# Designing a minibinder against a gammaproteobacterial DUF302 protein

A lysine stands at one edge of this site, where acidic side chains of the starting binder pair with it. It belongs to the target, a DUF302 domain-containing protein from Gammaproteobacteria, and the binder is a helical miniprotein of 82 residues. All structures and effects described here come from computational prediction and may differ from real binding.

Target sequence: MIYKKQTAKSVTTAFEAMQAAVKAHGFGVLHTYDFKQTLADKGFPLAHGCIVMEVCNPKQASEVLAMDMALNMALPCRVSIYEQDGTTWIGMVPPTEQLSLISGDERIAEAARGVEAAMKEMIDEAA

Starting binder sequence: MSEEEREERIIEALARIYGDSPAFWAFALSNARFLGFSEEEIDEIEDEGIAEVARSGEEFSIANAAKAMLRLANRLYRERNS

Modelled complex:
Amino acid sequence: MIYKKQTAKSVTTAFEAMQAAVKAHGFGVLHTYDFKQTLADKGFPLAHGCIVMEVCNPKQASEVLAMDMALNMALPCRVSIYEQDGTTWIGMVPPTEQLSLISGDERIAEAARGVEAAMKEMIDEAA
Amino acid sequence: MSEEEREERIIEALARIYGDSPAFWAFALSNARFLGFSEEEIDEIEDEGIAEVARSGEEFSIANAAKAMLRLANRLYRERNS
């Protein structure tokens, strides 16, 4: 299920707070998508703002990919910052759920739980 | 089960989780980038994924486009590394 927190911040302000939280936790932001603009440019306008952030600890990512390259379909971790019914939300599909679709290996599950805990802290701080 | 069959099962499972969320479209682009495709190649994968849904006769949706992009990126990756 989705882990999410609402915030009184705008999408833009929540995004800035999330960037700070990611950096404070020693993670990196690999790429950011502004989907309202992206989909509008492709002819598919969205009514509501949506920013997606790719968040990664590169060392951990490389370690799990060495075990099973199919895990590329669950990496890097992604956080969404979006509007719904006038409310801003910060949320993610938990890493444990995504990686379990691909692997039952306990070493991978343990790594996923660690990333998930850090991501929840980042989201809680930014919200 | 072949690698292709495993990939397709993973793609369909992701579609059930994400549905028509814009995050699924982001997921497909992010996957292509993570596989090492350049920004130009990612734009091509995006455009071809959209075109594939149009050619298939399926109703367009974020989910259908994201799945098409994922299938294409992973097929190209296998071809490049075969």
């Amino acid at each position: 299920m989705i882990y999410k927190k609402q915030t009184a911040k705008s999408v833009t302000t929540a995004f800035e707070a999330m960037q700070a939280a990611v950096k404070a936790h020693g993670f990196g932001v690999l790429h950011t998508y502004d989907f309202k603009q992206t989909l509008a440019d492709k002819g598919f306008p969205l009514a509501h703002g949506c920013i997606v952030m790719e968040v990664c600890n590169p060392k951990q990512a490389s370690e799990v990919l060495a075990m099973d390259m199919a895990l590329n379909m669950a990496l890097p971790c992604r956080v969404s910052i979006y509007e719904q019914d006038g409310t801003t939300w910060i949320g993610m599909v938990p890493p444990t759920e995504q990686l379990s679709l691909i692997s039952g290996d306990e070493r991978i599950a343990e790594a996923a739980r660690g990333v998930e805990a850090a991501m929840k802290e980042m989201i809680d701080e930014a919200a | 089960m072949s690698e292709e069959e495993r990939e397709e099962r993973i793609i369909e499972a992701l579609a059930r989780i994400y549905g028509d969320s814009p995050a699924f479209w982001a997921f497909a682009l992010s996957n292509a980038r993570f596989l090492g495709f350049s920004e130009e190649e990612i734009d091509e994968i995006e455009d071809e994924g959209i075109a594939e849904v149009a050619r298939s006769g399926e109703e367009f949706s974020i989910a259908n486009a994201a799945k098409a992009m994922l299938r294409l990126a992973n097929r190209l990756y296998r071809e490049r590394n075969s």

At the outset, binder helix 1 lies along the target's M73, V93, L101 and I102. Helix 2 crosses the target's Y33, F35 and V52 and a polar patch formed by E54, N72 and R78. In helix 3, binder E46 and D47 form salt bridges with the lysine, target K42. Mutations are always in the binder, and each design is compared with the working design, the best found up to that point.

## Helices 2 and 3 across the site

The predicted binding outcome for D43→E, relative to the starting design, is a wash. In helix 3, D43 has no steady contact with the target, whereas the longer glutamate forms a salt bridge with target K42. That lysine already has acidic partners, so another may add little. The mutation is not kept.

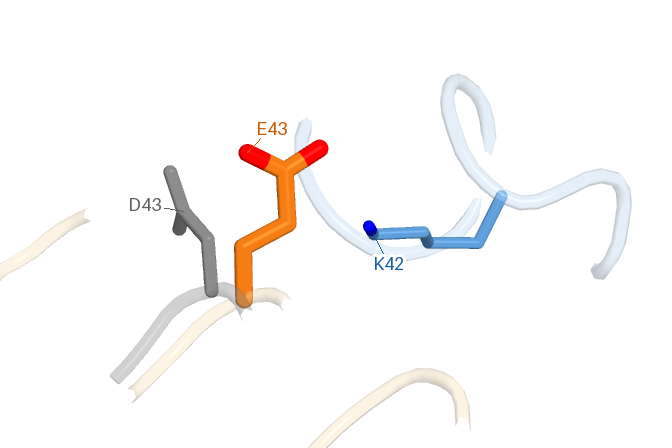
D43→E beside target K42, with the old side chain in gray, the new one in orange and the target's residues in blue. Each close-up shows one of several predicted models, with close polar atoms joined by dashes; the text goes by what most predictions agree on, which may be fewer bonds.

The computed affinity of the design combining F27→V and N31→E, both in helix 2, increases greatly. F27 lies against target M73 and R78, and the smaller valine touches only R78. N31 hydrogen-bonds to target N72, including its backbone, while E31 gives up the backbone bond, stays bonded to N72 and reaches M73. Nearby, binder A23 meets target V52 and binder F34 meets target M69, although binder S30 loses its bond to target E54. Removing a bulky ring may let the helix settle more comfortably, but neither mutation is tested alone. Both enter the working design.

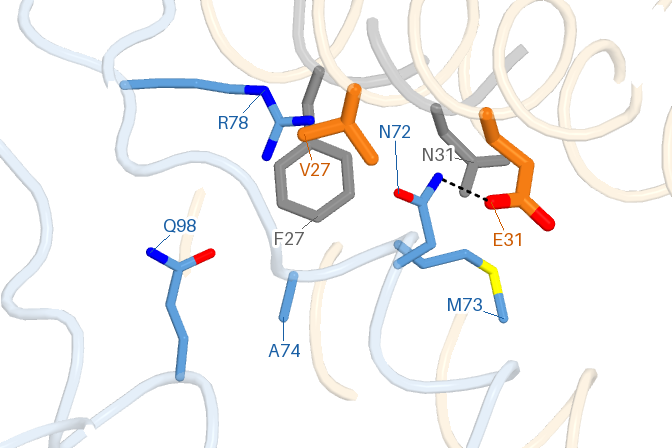
F27→V and N31→E near target N72, M73 and R78.

According to the structural model, E31→D leaves binding essentially unaffected. The shorter aspartate retains the hydrogen bond to target N72 but no longer rests on M73, which suggests that this contact with the methionine is dispensable. E31 stays.

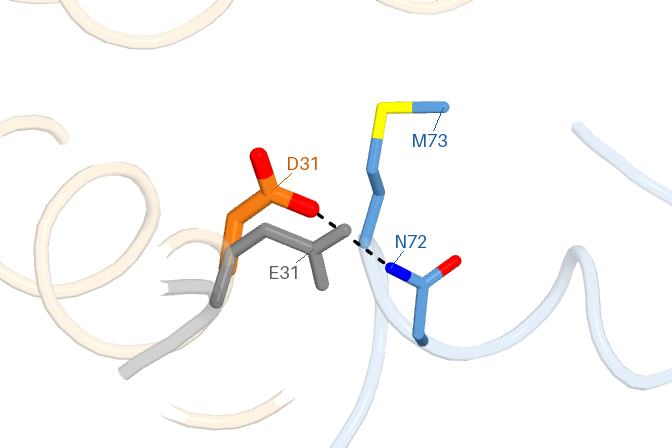
E31→D next to target N72 and M73.

The modeled complex suggests that P22→A with A26→F, both in helix 2, does not appreciably change binding. P22 fills a hydrophobic patch made of target F35, L39, L46 and C50, of which alanine reaches only F35. A26 faces target Y33 and F35, and phenylalanine extends that contact to T38 and V52. A gain at one position could be offsetting a loss at the other, or both could be neutral. Neither is carried forward.

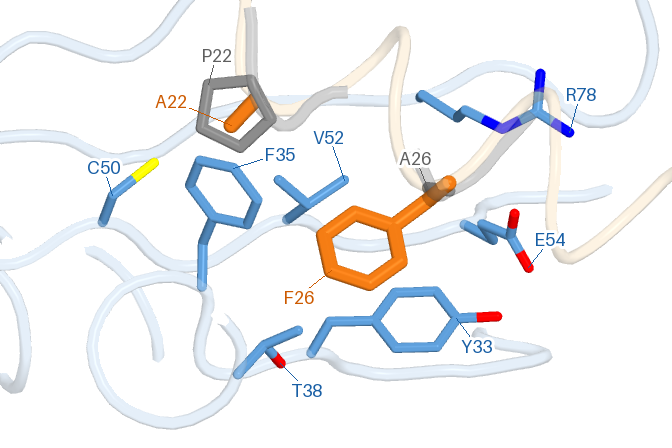
P22→A and A26→F among target Y33, F35, T38, C50 and V52.

Swapped into the working design, I17→N and A26→W are predicted to impair binding severely. The model cannot place this binder with confidence, so its new contacts are unknown. Asparagine puts a polar group where I17, in helix 1, covers target V93 and L101, and tryptophan brings the largest side chain to the spot facing target Y33 and F35. Either could be responsible, and both are dropped.

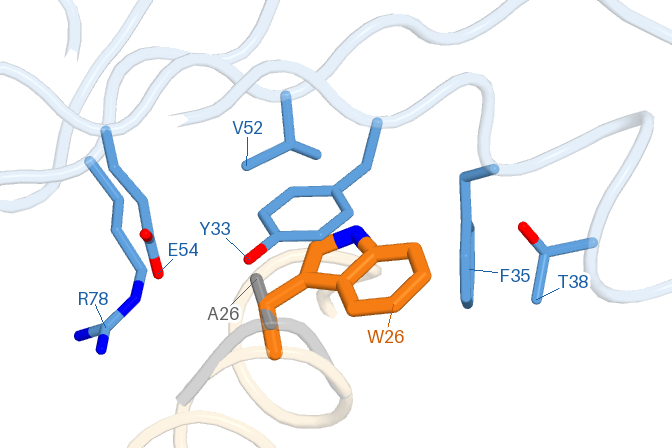
A26→W with target Y33, F35, T38 and V52.

For A26→H alone, the expected outcome against the working design is a loss. Histidine keeps alanine's contacts with target Y33 and F35 and adds V52, but binder P22 comes away from target L39 and L46, and binder A23 from V52. The ring may displace the start of helix 2, and its polar nitrogens may suit this largely nonpolar spot less well than phenylalanine does. A26 is retained.

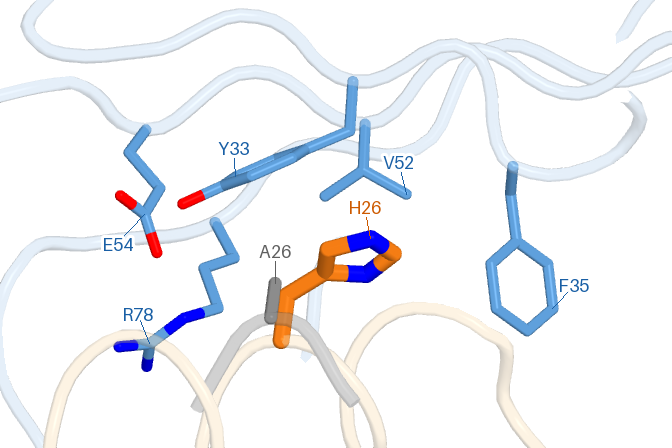
A26→H facing target Y33, F35 and V52.

## Helix 1 and the neighboring face of helix 2

With E7→Q and V27→I, predicted affinity is maintained. In helix 1, E7 only grazes target M73, while the neutral glutamine rests against it. Isoleucine at position 27 contacts target R78 just as valine does. Elsewhere, binder S30 regains its bond to target E54 and binder P22 loses target L39 and L46. These conservative changes appear to be tolerated together, and the working design stays as it is.

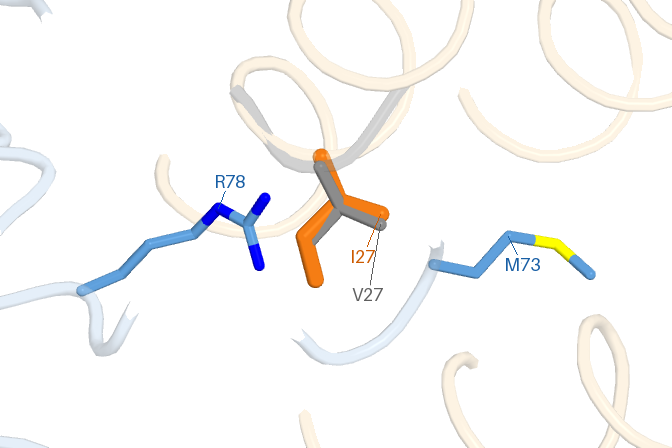
V27→I near target M73 and R78.

In the structural model, A26→L together with E31→D sharply decreases binding. Leucine touches target Y33 and V52 but loses alanine's contact with F35, and D31 only brushes target M73, without the bond to N72. As with histidine at position 26, binder P22 and A23 lose hydrophobic contacts. Because E31→D alone is neutral in the same background, leucine is the likelier cause, perhaps by shifting the helix. The pair is discarded.

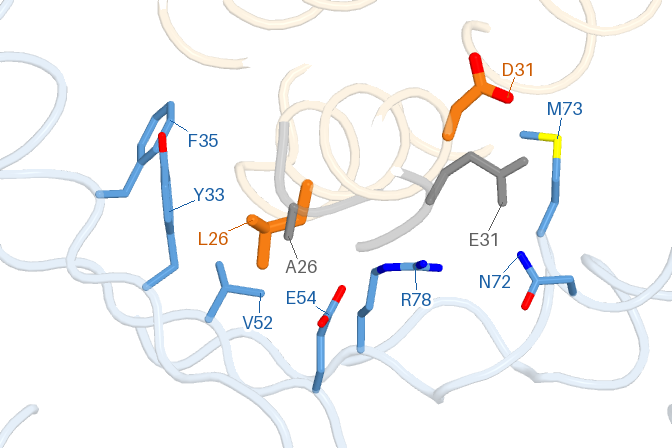
A26→L and E31→D with target Y33, F35, V52, N72 and M73.

The modeled complex indicates that I17→L makes no real difference to binding. Leucine covers target V93 and L101, as isoleucine does, and also touches Q98. This patch seems to accept either shape of aliphatic side chain. I17 remains.

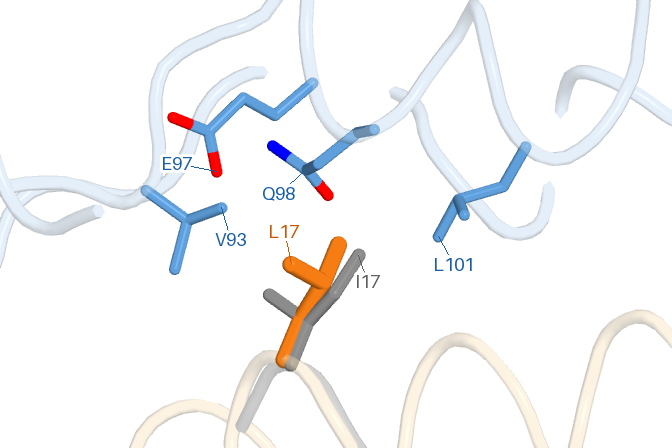
I17→L against target V93, Q98 and L101.

Introduced into the working design, E7→D does not alter computed binding. Both acids merely skim target M73, so shortening the side chain probably removes nothing of value. The mutation is not adopted.

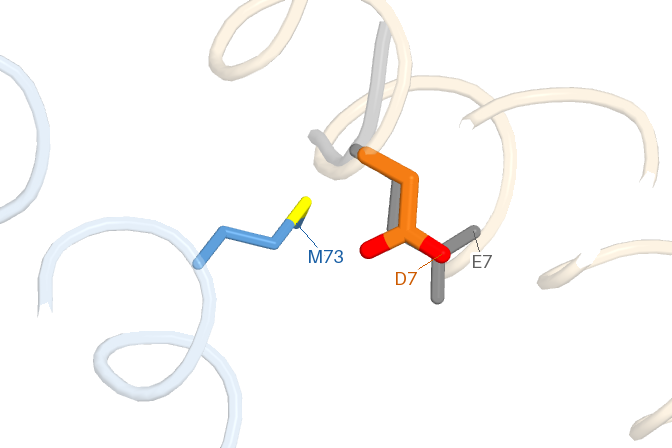
E7→D near target M73.

## The rim at target K42 and F44

The modeled outcome for F60→R, measured against the working design, is a gain. F60, in a binder loop, leans on target F44. Arginine preserves that contact and adds hydrogen bonds to the backbone of target K42 and G43, and binder D43 now forms a salt bridge with K42. Arginine plausibly suits this rim because its long stem can lie on an aromatic ring while its tip donates hydrogen bonds to backbone carbonyls. R60 joins the working design.

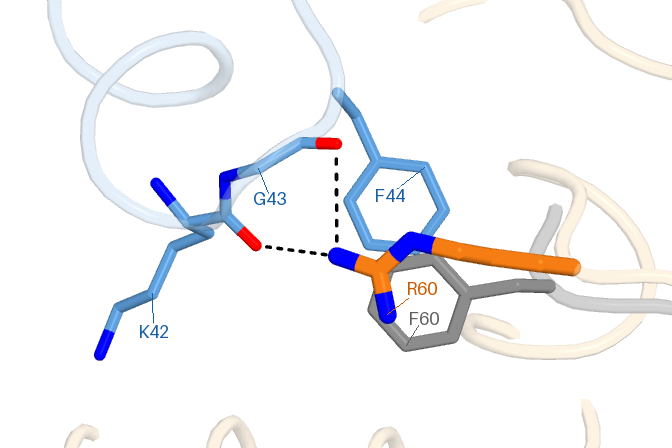
F60→R at target K42, G43 and F44.

When D43→E is made in this new background, predicted affinity holds steady. Aspartate and glutamate each pair with target K42, and binder L29 loses a contact with target F35 at no evident cost. The length of the acid again seems unimportant, and D43 stays.

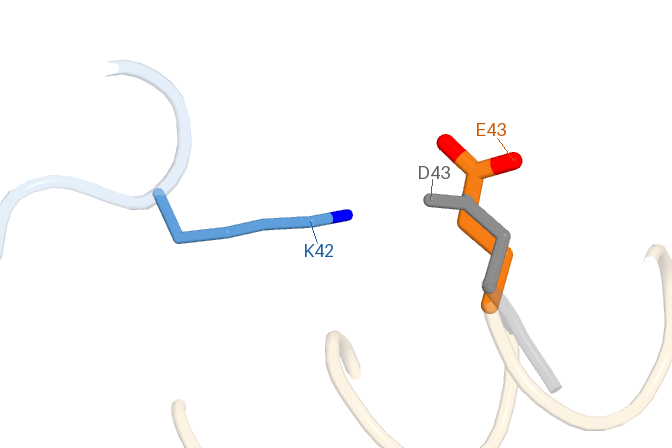
D43→E alongside target K42.

## Helix 2 over the target's strands

According to the model, A26→I greatly decreases binding. Isoleucine retains the contacts with target Y33 and F35 and extends to V52, E54 and R78, while binder L29 loses F35. A wider set of contacts need not mean a better fit. The branched side chain may crowd the charged E54 and R78 with a group that cannot hydrogen-bond, and it also favors a helix less than alanine does. A26 is kept.

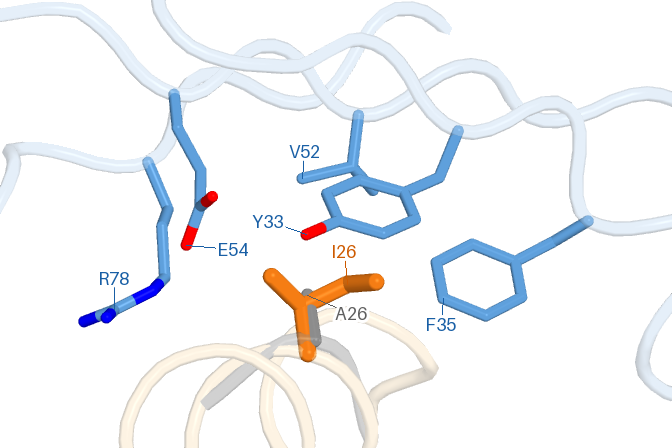
A26→I among target Y33, F35, V52, E54 and R78.

The prediction for A23→T with A26→R is that binding loosens drastically. In the working design, these alanines sit against target V52 and against Y33 and F35, respectively. The mutant has no reliable modeled position on the target, so any explanation is tentative. Larger, polar side chains may be hard to bury here, but their effects cannot be separated. Neither is taken forward.

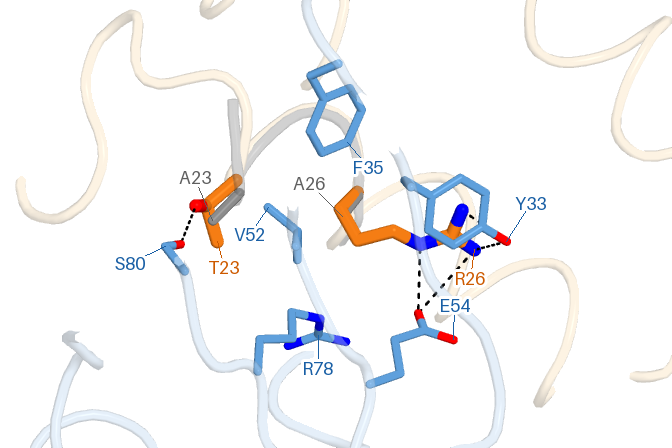
A23→T and A26→R near target Y33, F35, V52 and S80.

Placed in the working design, S30→G is expected to boost binding. Serine hydrogen-bonds to target E54 and R78, whereas glycine only lightly touches those residues, Y33 and N72. Binder A26 gains contact with target V52, and binder L29 loses F35. The lost hydrogen bonds do not explain an improvement. One possibility is that the helix sits closer without the side chain, and that the serine's bonds did little to repay the cost of burying its hydroxyl. G30 is carried forward.

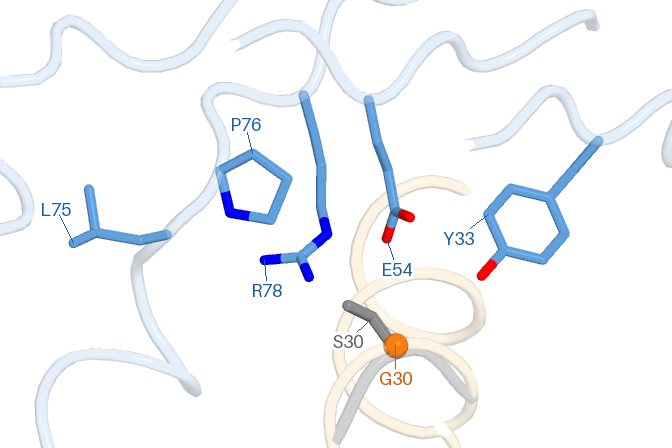
S30→G over target Y33, E54 and R78.

## Helix 4

The computed outcome for A65→R, compared with the working design, is a large loss. Both side chains contact target F44, but with arginine, binder W25 and D43 lose their contacts with target K42, and binder P22 loses target L46. A long, positive side chain may disturb this rim through bulk or through repulsion of the lysine. Unlike R60, it gains no backbone hydrogen bonds. A65 stays.

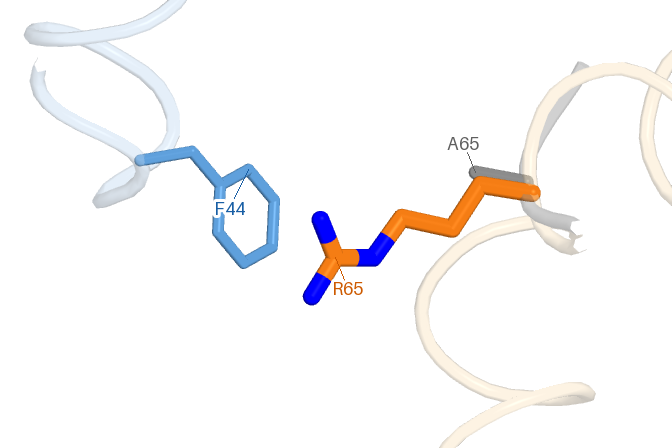
A65→R next to target F44.

For the design carrying L70→M and N74→H, predicted affinity increases. The two positions trade roles at target M73: L70 rests on it and M70 hardly does, while N74 scarcely reaches it and H74 lies against it. Binder I11 also gains M73, as binder E31 loses it. A ring can pair well with methionine's sulfur, so the new arrangement may cover M73 better, though the credit cannot be assigned to either mutation. Both are kept.

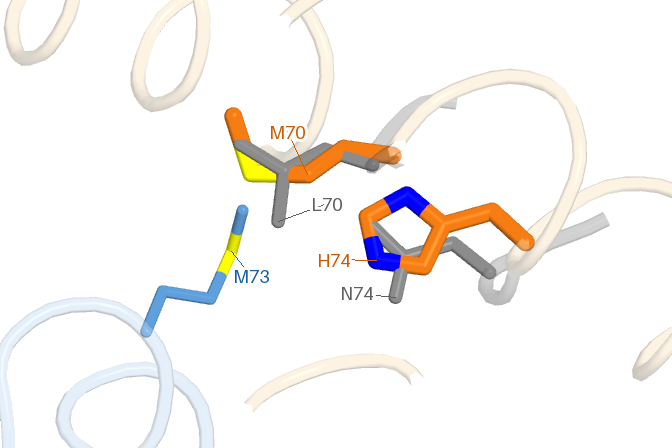
L70→M and N74→H around target M73.

## What the target wants from a binder

The best design overall carries F27→V, S30→G, N31→E, F60→R, L70→M and N74→H. It is predicted to bind far better than the starting design, and its interface is modeled with confidence.

Final binder sequence: MSEEEREERIIEALARIYGDSPAFWAVALGEARFLGFSEEEIDEIEDEGIAEVARSGEERSIANAAKAMMRLAHRLYRERNS

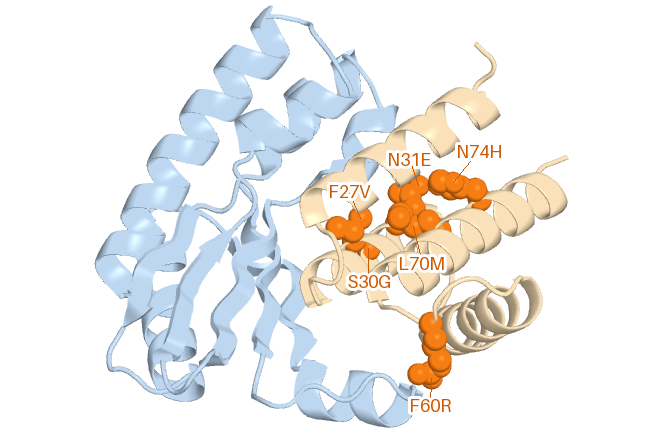
The whole final complex, with the target in pale blue, the binder in pale orange and the side chains that differ from the start as orange spheres.

The predictions favor a helix 2 with small side chains where it crosses the target's strands: alanine at binder position 26, over target Y33 and F35, and glycine at 30, near target E54 and R78. At 26, histidine and isoleucine are unfavorable alone, and leucine, tryptophan and arginine occur only in much poorer paired designs. Phenylalanine is tolerated there alongside P22→A, so size is not the whole explanation. Valine at 27 with glutamate at 31 is favored over the starting pair, and isoleucine and aspartate, respectively, appear to be acceptable substitutes.

Around this center, the modeled interface relies on nonpolar cover. Binder P22 and W25 lie on target F35 and L39, isoleucine or leucine at 17 covers target V93 and L101, and binder I10, I11, L14 and H74 surround target M73.

At the rim, the predictions favor acids around target K42, with no benefit from lengthening the one at binder position 43. They also favor arginine at 60, where it reaches the target's backbone while resting on F44. Arginine is best avoided at 65, where alanine fares much better against the same ring.